Fitting a helical minibinder to a DUF4375 protein

A surface that mixes aromatic rings with charged and polar groups poses a chemical problem: a binder must cover the oily patches while making up for the water it strips from everything else. The target here, a DUF4375 domain-containing protein from Pedobacter psychrophilus, offers such a surface, built from helix, strand and loop. All structures and binding effects below are predicted by computer, and none has been measured in a laboratory.

Target sequence: MTKNVLYLQSFIIILNLENNLIVIKVKIDNEKQPTYINITTKNNGVNITYAYHVLQSDKNEFGNINCYIPAFDIYFFAKSEEEGVLIGKALTKTFFSYWFSNQGMEKFALEINRLGFTSKNHQTAMFQLVKEKKIKNSIRFNSIRENIPAGFETARKKIQTGELNAA

Starting binder: MTISEKLKALRAKAESIAGMGPKAYETNLFEAYMEETALAYRESEMTEEEKKELHEINRIIRELARVYLARN

Predicted starting complex, target first:
Amino acid sequence: MTKNVLYLQSFIIILNLENNLIVIKVKIDNEKQPTYINITTKNNGVNITYAYHVLQSDKNEFGNINCYIPAFDIYFFAKSEEEGVLIGKALTKTFFSYWFSNQGMEKFALEINRLGFTSKNHQTAMFQLVKEKKIKNSIRFNSIRENIPAGFETARKKIQTGELNAA
Amino acid sequence: MTISEKLKALRAKAESIAGMGPKAYETNLFEAYMEETALAYRESEMTEEEKKELHEINRIIRELARVYLARN
Repeated sequence: MTKNVLYLQSFIIILNLENNLIVIKVKIDNEKQPTYINITTKNNGVNITYAYHVLQSDKNEFGNINCYIPAFDIYFFAKSEEEGVLIGKALTKTFFSYWFSNQGMEKFALEINRLGFTSKNHQTAMFQLVKEKKIKNSIRFNSIRENIPAGFETARKKIQTGELNAA
Repeated sequence: MTISEKLKALRAKAESIAGMGPKAYETNLFEAYMEETALAYRESEMTEEEKKELHEINRIIRELARVYLARN
């Protein structure tokens, strides 16, 4: 069974174990995926928490690891897996600061929608961010973005979280 | 713009960030990494010299990101 089967939403894995063919149906429950954005109002400000995967390749000819964050479409290089985690934390934090704080709630909403983030009450969530430009309590978005660049077929996957407090 | 011209512009931007105040630093760091990302997707179109330049620019941007994280 190849790794590529694991990136499909709801797929069947066929294993040949000791001359027995075993059919395993694997469901990927998007509501339980660790990739999310939570936006919450707190004390005259906004708290954003988020989670994402970092994919990390083997070292290339320049001694760098290729790193990719599918949720936010962030591609970068690092000297090591540990550095890749740290740089990824910095870059994801700047992503939210740029879109939410610098560009504004409307542009932020449009960007995460473009990246495939959805909410349970998506139209209401988008209306709050785009038209009202207000968050009453909290909004949760999830993503199942699976666009994997070439060269990441055998990449290691690491789950990371982050936080930004915005005004 | 050609890839070489984009790399030249990106290096200039990356080298200018270290002296910026906190808000400008943050904004320009994000912009630099987005352009680096766009160029990284095109690495297969690059000469060996262009690839070397991209990875050197990446070294500069990585240091800027480490400083950003330490401050924030």

The 72-residue binder meets the target mainly through its second and third helices. Each variant is compared with the parent sequence, the best design up to that point. Changed positions always belong to the binder.

1. The change is H to Y at position 55, where histidine lies against the target's F62 and F77 and hydrogen-bonds to its N64. Predicted binding is weaker, and the parent sequence stays. Tyrosine keeps the ring contacts but drops the hydrogen bond, while binder K51 and K52 leave target F62. The larger ring may fit poorly in this particular setting.

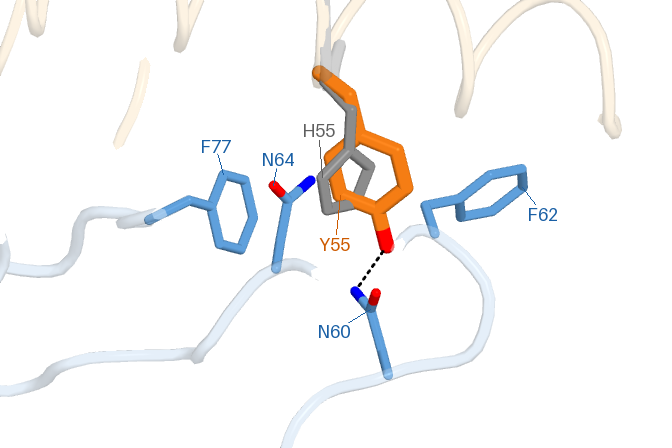
H to Y at position 55 beside target F62, N64 and F77, with the old side chain gray, the new one orange and target residues blue. Each close-up shows one of several predicted models, with close polar atoms joined by dashes; the text counts only contacts that most of the models share.

2. This variant combines L to N at position 29 with T to R at position 37. The leucine touches target T94; the threonine rests on target Y75 and hydrogen-bonds to its backbone. The predicted effect is negative, so neither is kept. N29 only grazes T94, and R37 meets Y75 without the hydrogen bond. Either loss could be responsible.

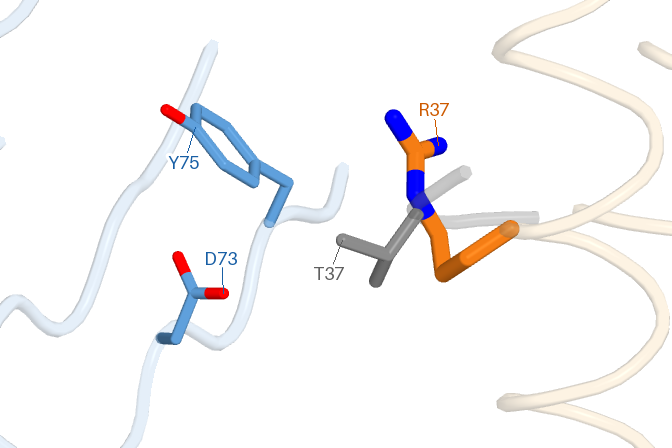
T to R at position 37, with target D73 and Y75.

3. Here the changes are E to D at position 26 and Y to R at position 33. The glutamate touches and hydrogen-bonds to target S97, and the tyrosine covers target I74 and L91. The variant is predicted to bind far worse and is dropped. D26 retains only the hydrogen bond, while R33 sits against the same hydrophobic residues. Burying a charge there is plausibly costly, though the shorter acid may contribute.

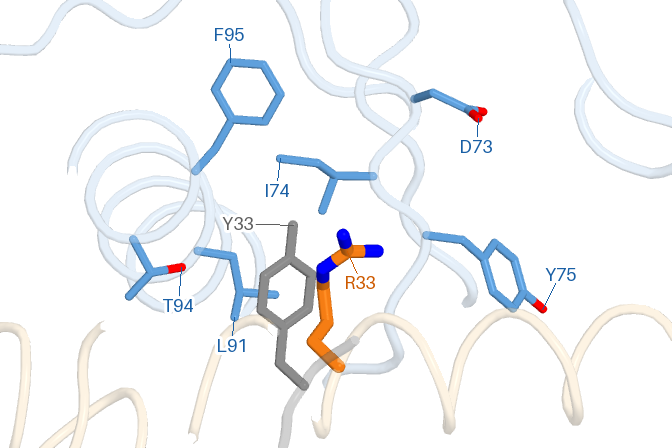
Y to R at position 33, with target residues including I74, Y75 and L91.

4. The change is T to K at position 37, replacing the threonine that bonds to the backbone of target Y75. It is predicted to strengthen binding, and this variant becomes the parent sequence. K37 forms a salt bridge with target D73 and a hydrogen bond to its backbone, while binder Y33 takes over the Y75 backbone. The pairing with D73 probably explains the gain. Arginine made no such bridge in variant 2, so positive charge alone may not suffice.

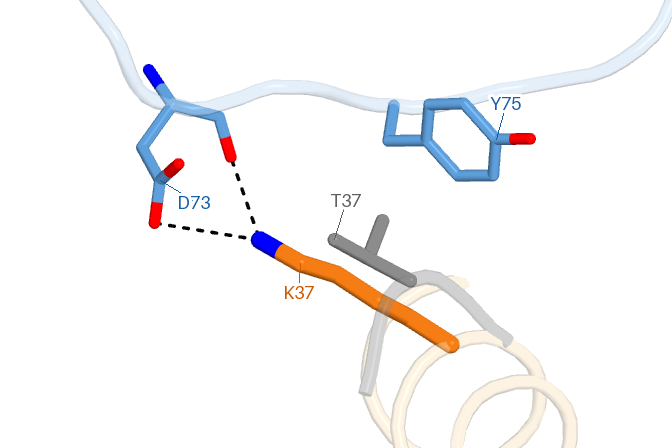
T to K at position 37, with target D73 and Y75.

5. Phenylalanine enters through M to F at position 34 and L to F at position 69. The methionine contacts target Y98, and the leucine contacts target L86 and K89. The variant is a much poorer predicted binder and is set aside. Its placement on the target is too uncertain for contacts to be read. Rigid rings might crowd either site, but that is conjecture.

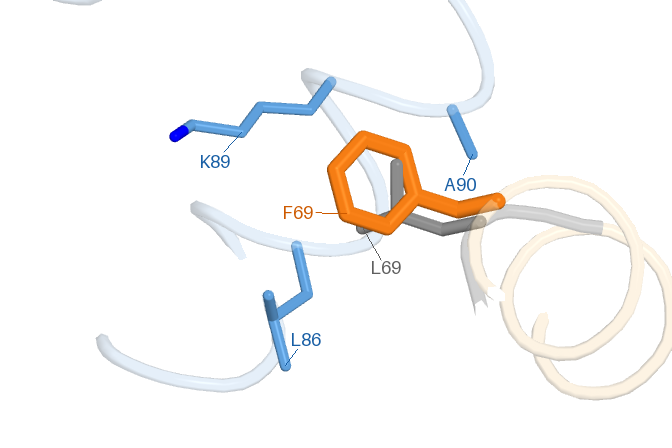
L to F at position 69, with target L86, K89 and A90.

6. Next come E to R at position 26, the partner of target S97, and L to E at position 69, beside target L86 and K89. The predicted effect is strongly negative, leaving the parent sequence in place. R26 touches target T94 and S97 without a hydrogen bond. E69 keeps the leucine's neighbors but forms no salt bridge with K89, so its charge may go uncompensated. Either change could do the damage.

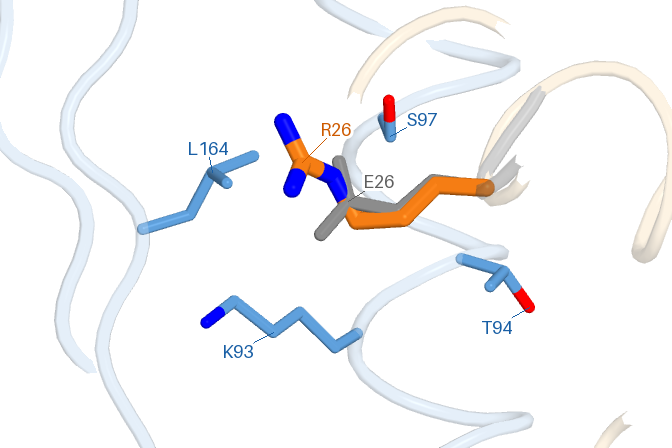
E to R at position 26, with target K93, T94 and S97 and the parent binder laid onto the new pose.

7. The change is E to K at position 26, where glutamate hydrogen-bonds to target S97. Predicted binding is much weaker, and lysine is not adopted. K26 merely brushes target T94 and S97. This isolated change suggests that the glutamate matters, probably because its carboxylate accepts a hydrogen bond from serine, which neither lysine nor arginine can do.

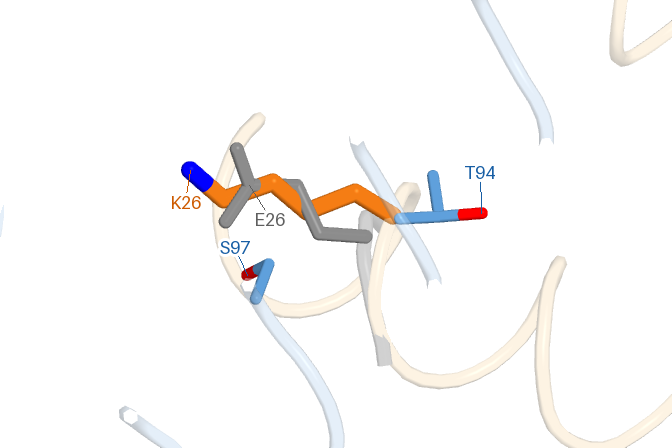
E to K at position 26, with target T94 and S97.

8. This variant pairs T to I at position 27 with R to N at position 62. The threonine touches target Y98 and N102; the arginine touches target I87 and forms a salt bridge with its E83. The pair is predicted to strengthen binding greatly, and both enter the parent sequence. I27 offers the same neighbors more hydrophobic surface. N62 stays against I87 and hydrogen-bonds to E83 and the backbone of target F77, while binder F30 and A40 regain aromatic contacts. Both changes look chemically helpful, but their shares cannot be separated.

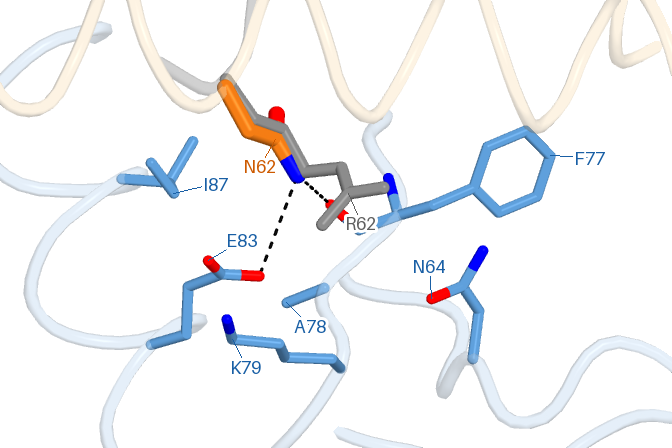
R to N at position 62, with target residues including F77, E83 and I87.

9. H to Y at position 55 returns in the current parent sequence, where histidine still contacts target F62 and F77 and bonds to its N64. Predicted binding is essentially unchanged, and histidine stays. Tyrosine again lacks the hydrogen bond but now touches N64 as well as both rings. Compared with variant 1, this suggests that its cost depends on the surrounding sequence.

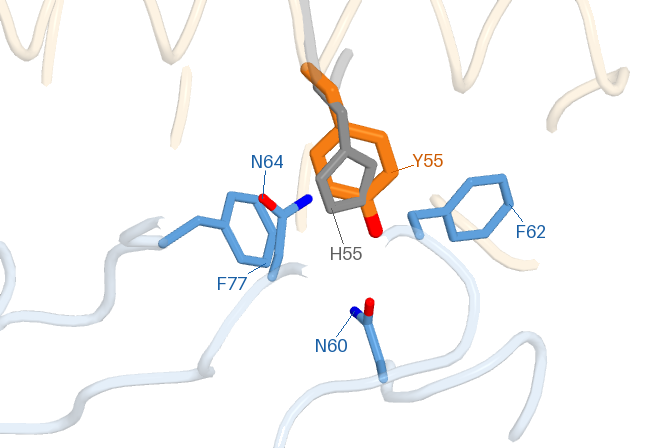
H to Y at position 55, with target F62, N64 and F77.

10. The changes are A to I at position 65 and Y to W at position 68. The alanine scarcely reaches target I87 and A90, while the tyrosine lies along target A90, K93 and T94. The predicted effect is neutral, and neither is retained. I65 contacts target I87 and L91, whereas W68 keeps K93 and T94 but loses A90. A gain may offset a loss, or both may matter little.

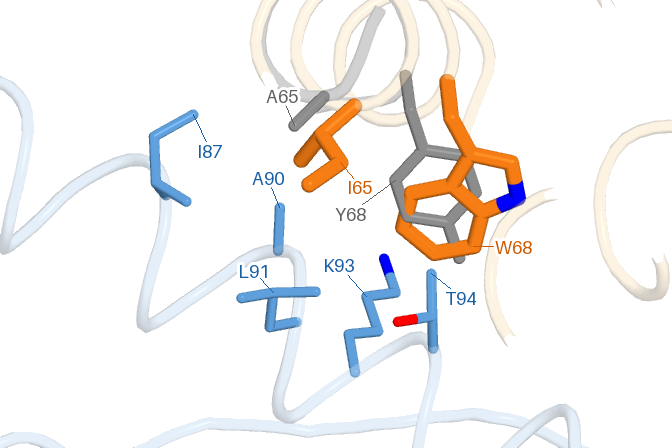
A to I at position 65 and Y to W at position 68, with target I87, A90, L91, K93 and T94.

11. Here N to Y at position 58 accompanies N to D at position 62. The first asparagine rests on target F77; the second bonds to that residue's backbone and to target E83. The variant is predicted to bind much worse and is discarded. Y58 adds contact with target N64, but D62 loses the hydrogen bonds and puts a negative charge near E83. Repulsion is a likely cause, although the tyrosine's bulk may also count.

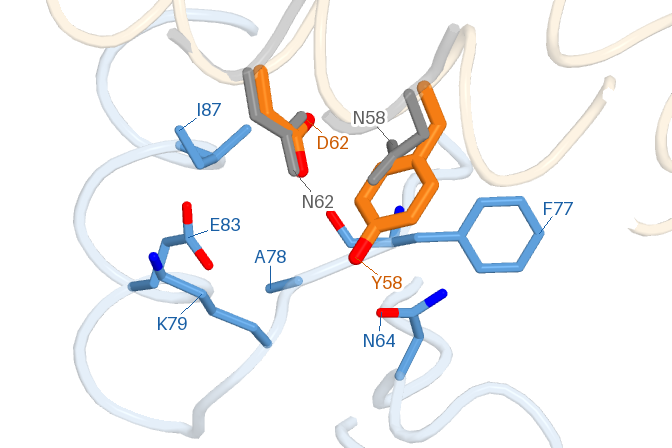
N to Y at position 58 and N to D at position 62, with target residues including N64, F77 and E83.

12. The change is H to N at position 55, the residue that contacts target F62, N64 and F77. It is predicted to weaken binding, so histidine remains. Asparagine preserves the N64 hydrogen bond and the F62 contact but no longer reaches F77. Taken with the tyrosine variants, this suggests that histidine suits the site by providing both a ring and a hydrogen bond.

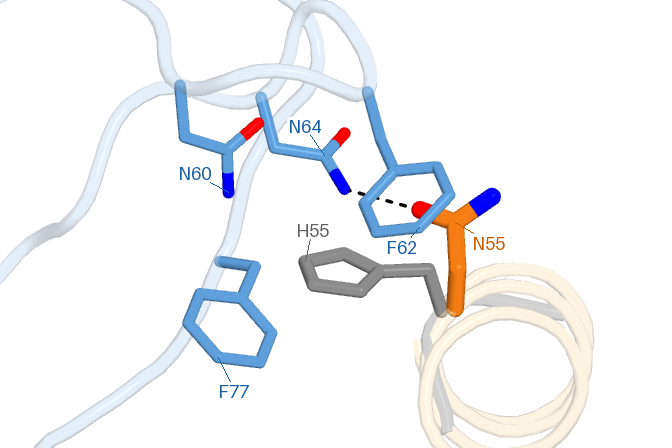
H to N at position 55, with target F62, N64 and F77.

13. This variant has E to K at position 26 and Y to T at position 33. The glutamate bonds to target S97, and the tyrosine now contacts target F76, I87 and L91. Predicted binding is far weaker, and the parent sequence stands. Neither new residue holds a lasting contact, and the binder shifts, bringing its S4 and E5 against target Y98. K26 was already very costly alone, so the threonine's share is unknown.

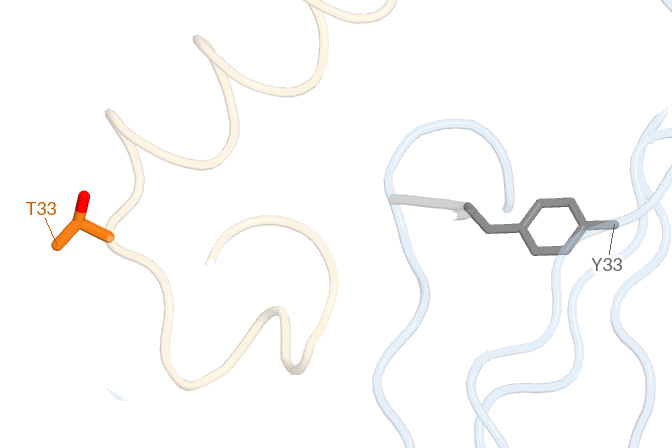
Y to T at position 33, with the parent binder laid onto the new pose and no target residues drawn.

14. The changes are N to R at position 62 and Y to H at position 68. The asparagine contacts target F77, E83 and I87; the tyrosine covers target A90, K93 and T94. The predicted effect is large and negative, so both are dropped. R62 keeps the F77 backbone bond and forms a salt bridge with E83, but trades I87 for target A78. H68 only skims T94. Reduced coverage of the target helix may explain the result, with neither change isolated.

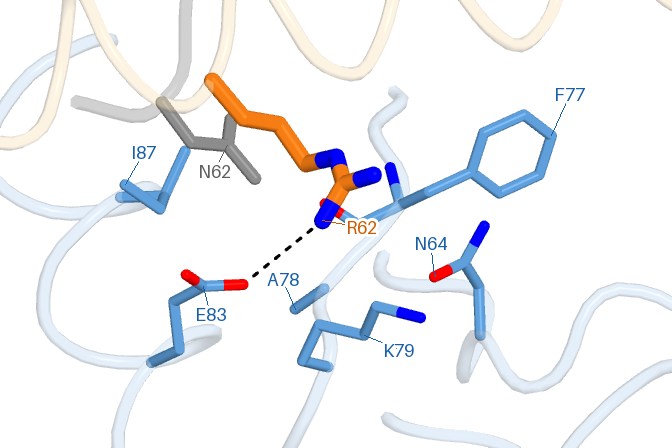
N to R at position 62, with target F77, A78, E83 and I87 among the residues drawn.

15. The change is E to R at position 48, where glutamate sits near the like charge of target E61. The variant is predicted to bind about as well as the parent sequence, which is kept. R48 does form a salt bridge with E61. Water may screen this pair at the edge of the site, making it worth little.

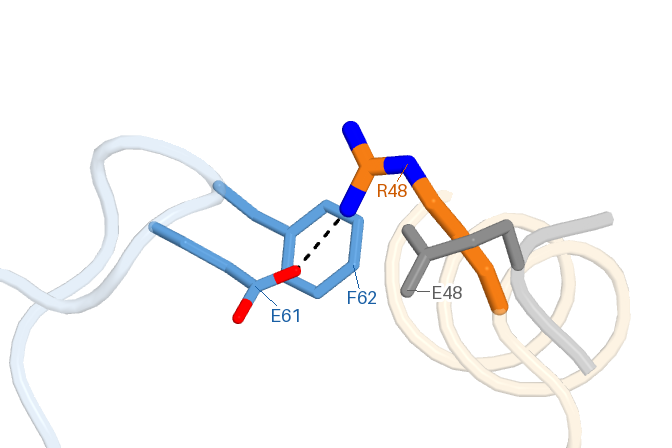
E to R at position 48, with target E61 and F62.

16. This variant joins E to F at position 36 with A to L at position 65. The glutamate hardly touches target F77, and the alanine has only marginal contact with target I87 and A90. The result is a better predicted binder, and both changes are kept. F36 settles against F77, and L65 contacts target I87, A90 and L91. Each plausibly covers underused hydrophobic surface, though neither is tested alone.

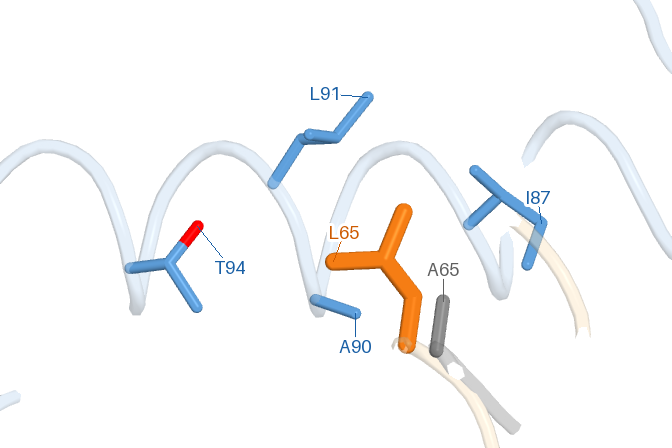
A to L at position 65, with target I87, A90, L91 and T94.

Variant 16 is the best design overall, carrying I27, F36, K37, N62 and L65. Its modelled interface is confident, and it is predicted to bind far better than the starting binder.

Final binder: MTISEKLKALRAKAESIAGMGPKAYEINLFEAYMEFKALAYRESEMTEEEKKELHEINRIINELLRVYLARN

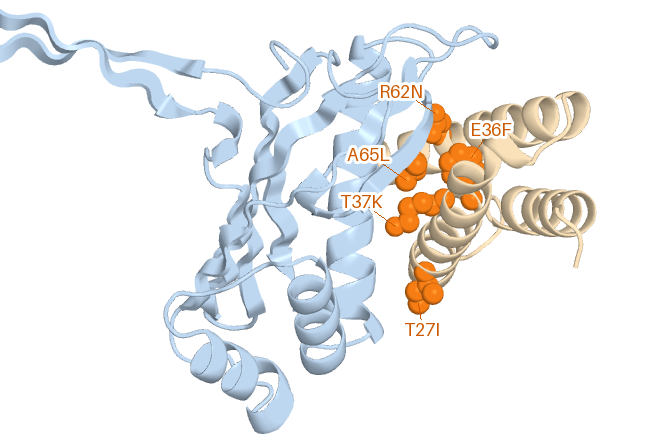
The whole final complex, with the target pale blue, the binder pale orange and side chains that differ from the start as orange spheres.

For this target, the predictions favor broad hydrophobic coverage with well-placed polar partners. Binder I27, F30 and M34 cover the region around target Y98, though F30 is never varied. Binder Y33 and L65 meet target L91, F36 meets F77, and Y68 and L69 lie along the helix from target L86 to T94. The clearest polar preferences, each supported by single changes, are glutamate at 26 for target S97, lysine at 37 for target D73, and histidine at 55 for the target's F62, N64 and F77. Asparagine at 62 is also favored, on evidence from paired changes.

The predictions argue against positive charge at 26 and against asparagine at 55. More tentatively, they disfavor charged or small residues at 33, an acid at 62, a smaller ring at 68, and glutamate or phenylalanine at 69. A new salt bridge is no guarantee of improvement: the one to target D73 accompanies a predicted gain, while the one to E61 brings none.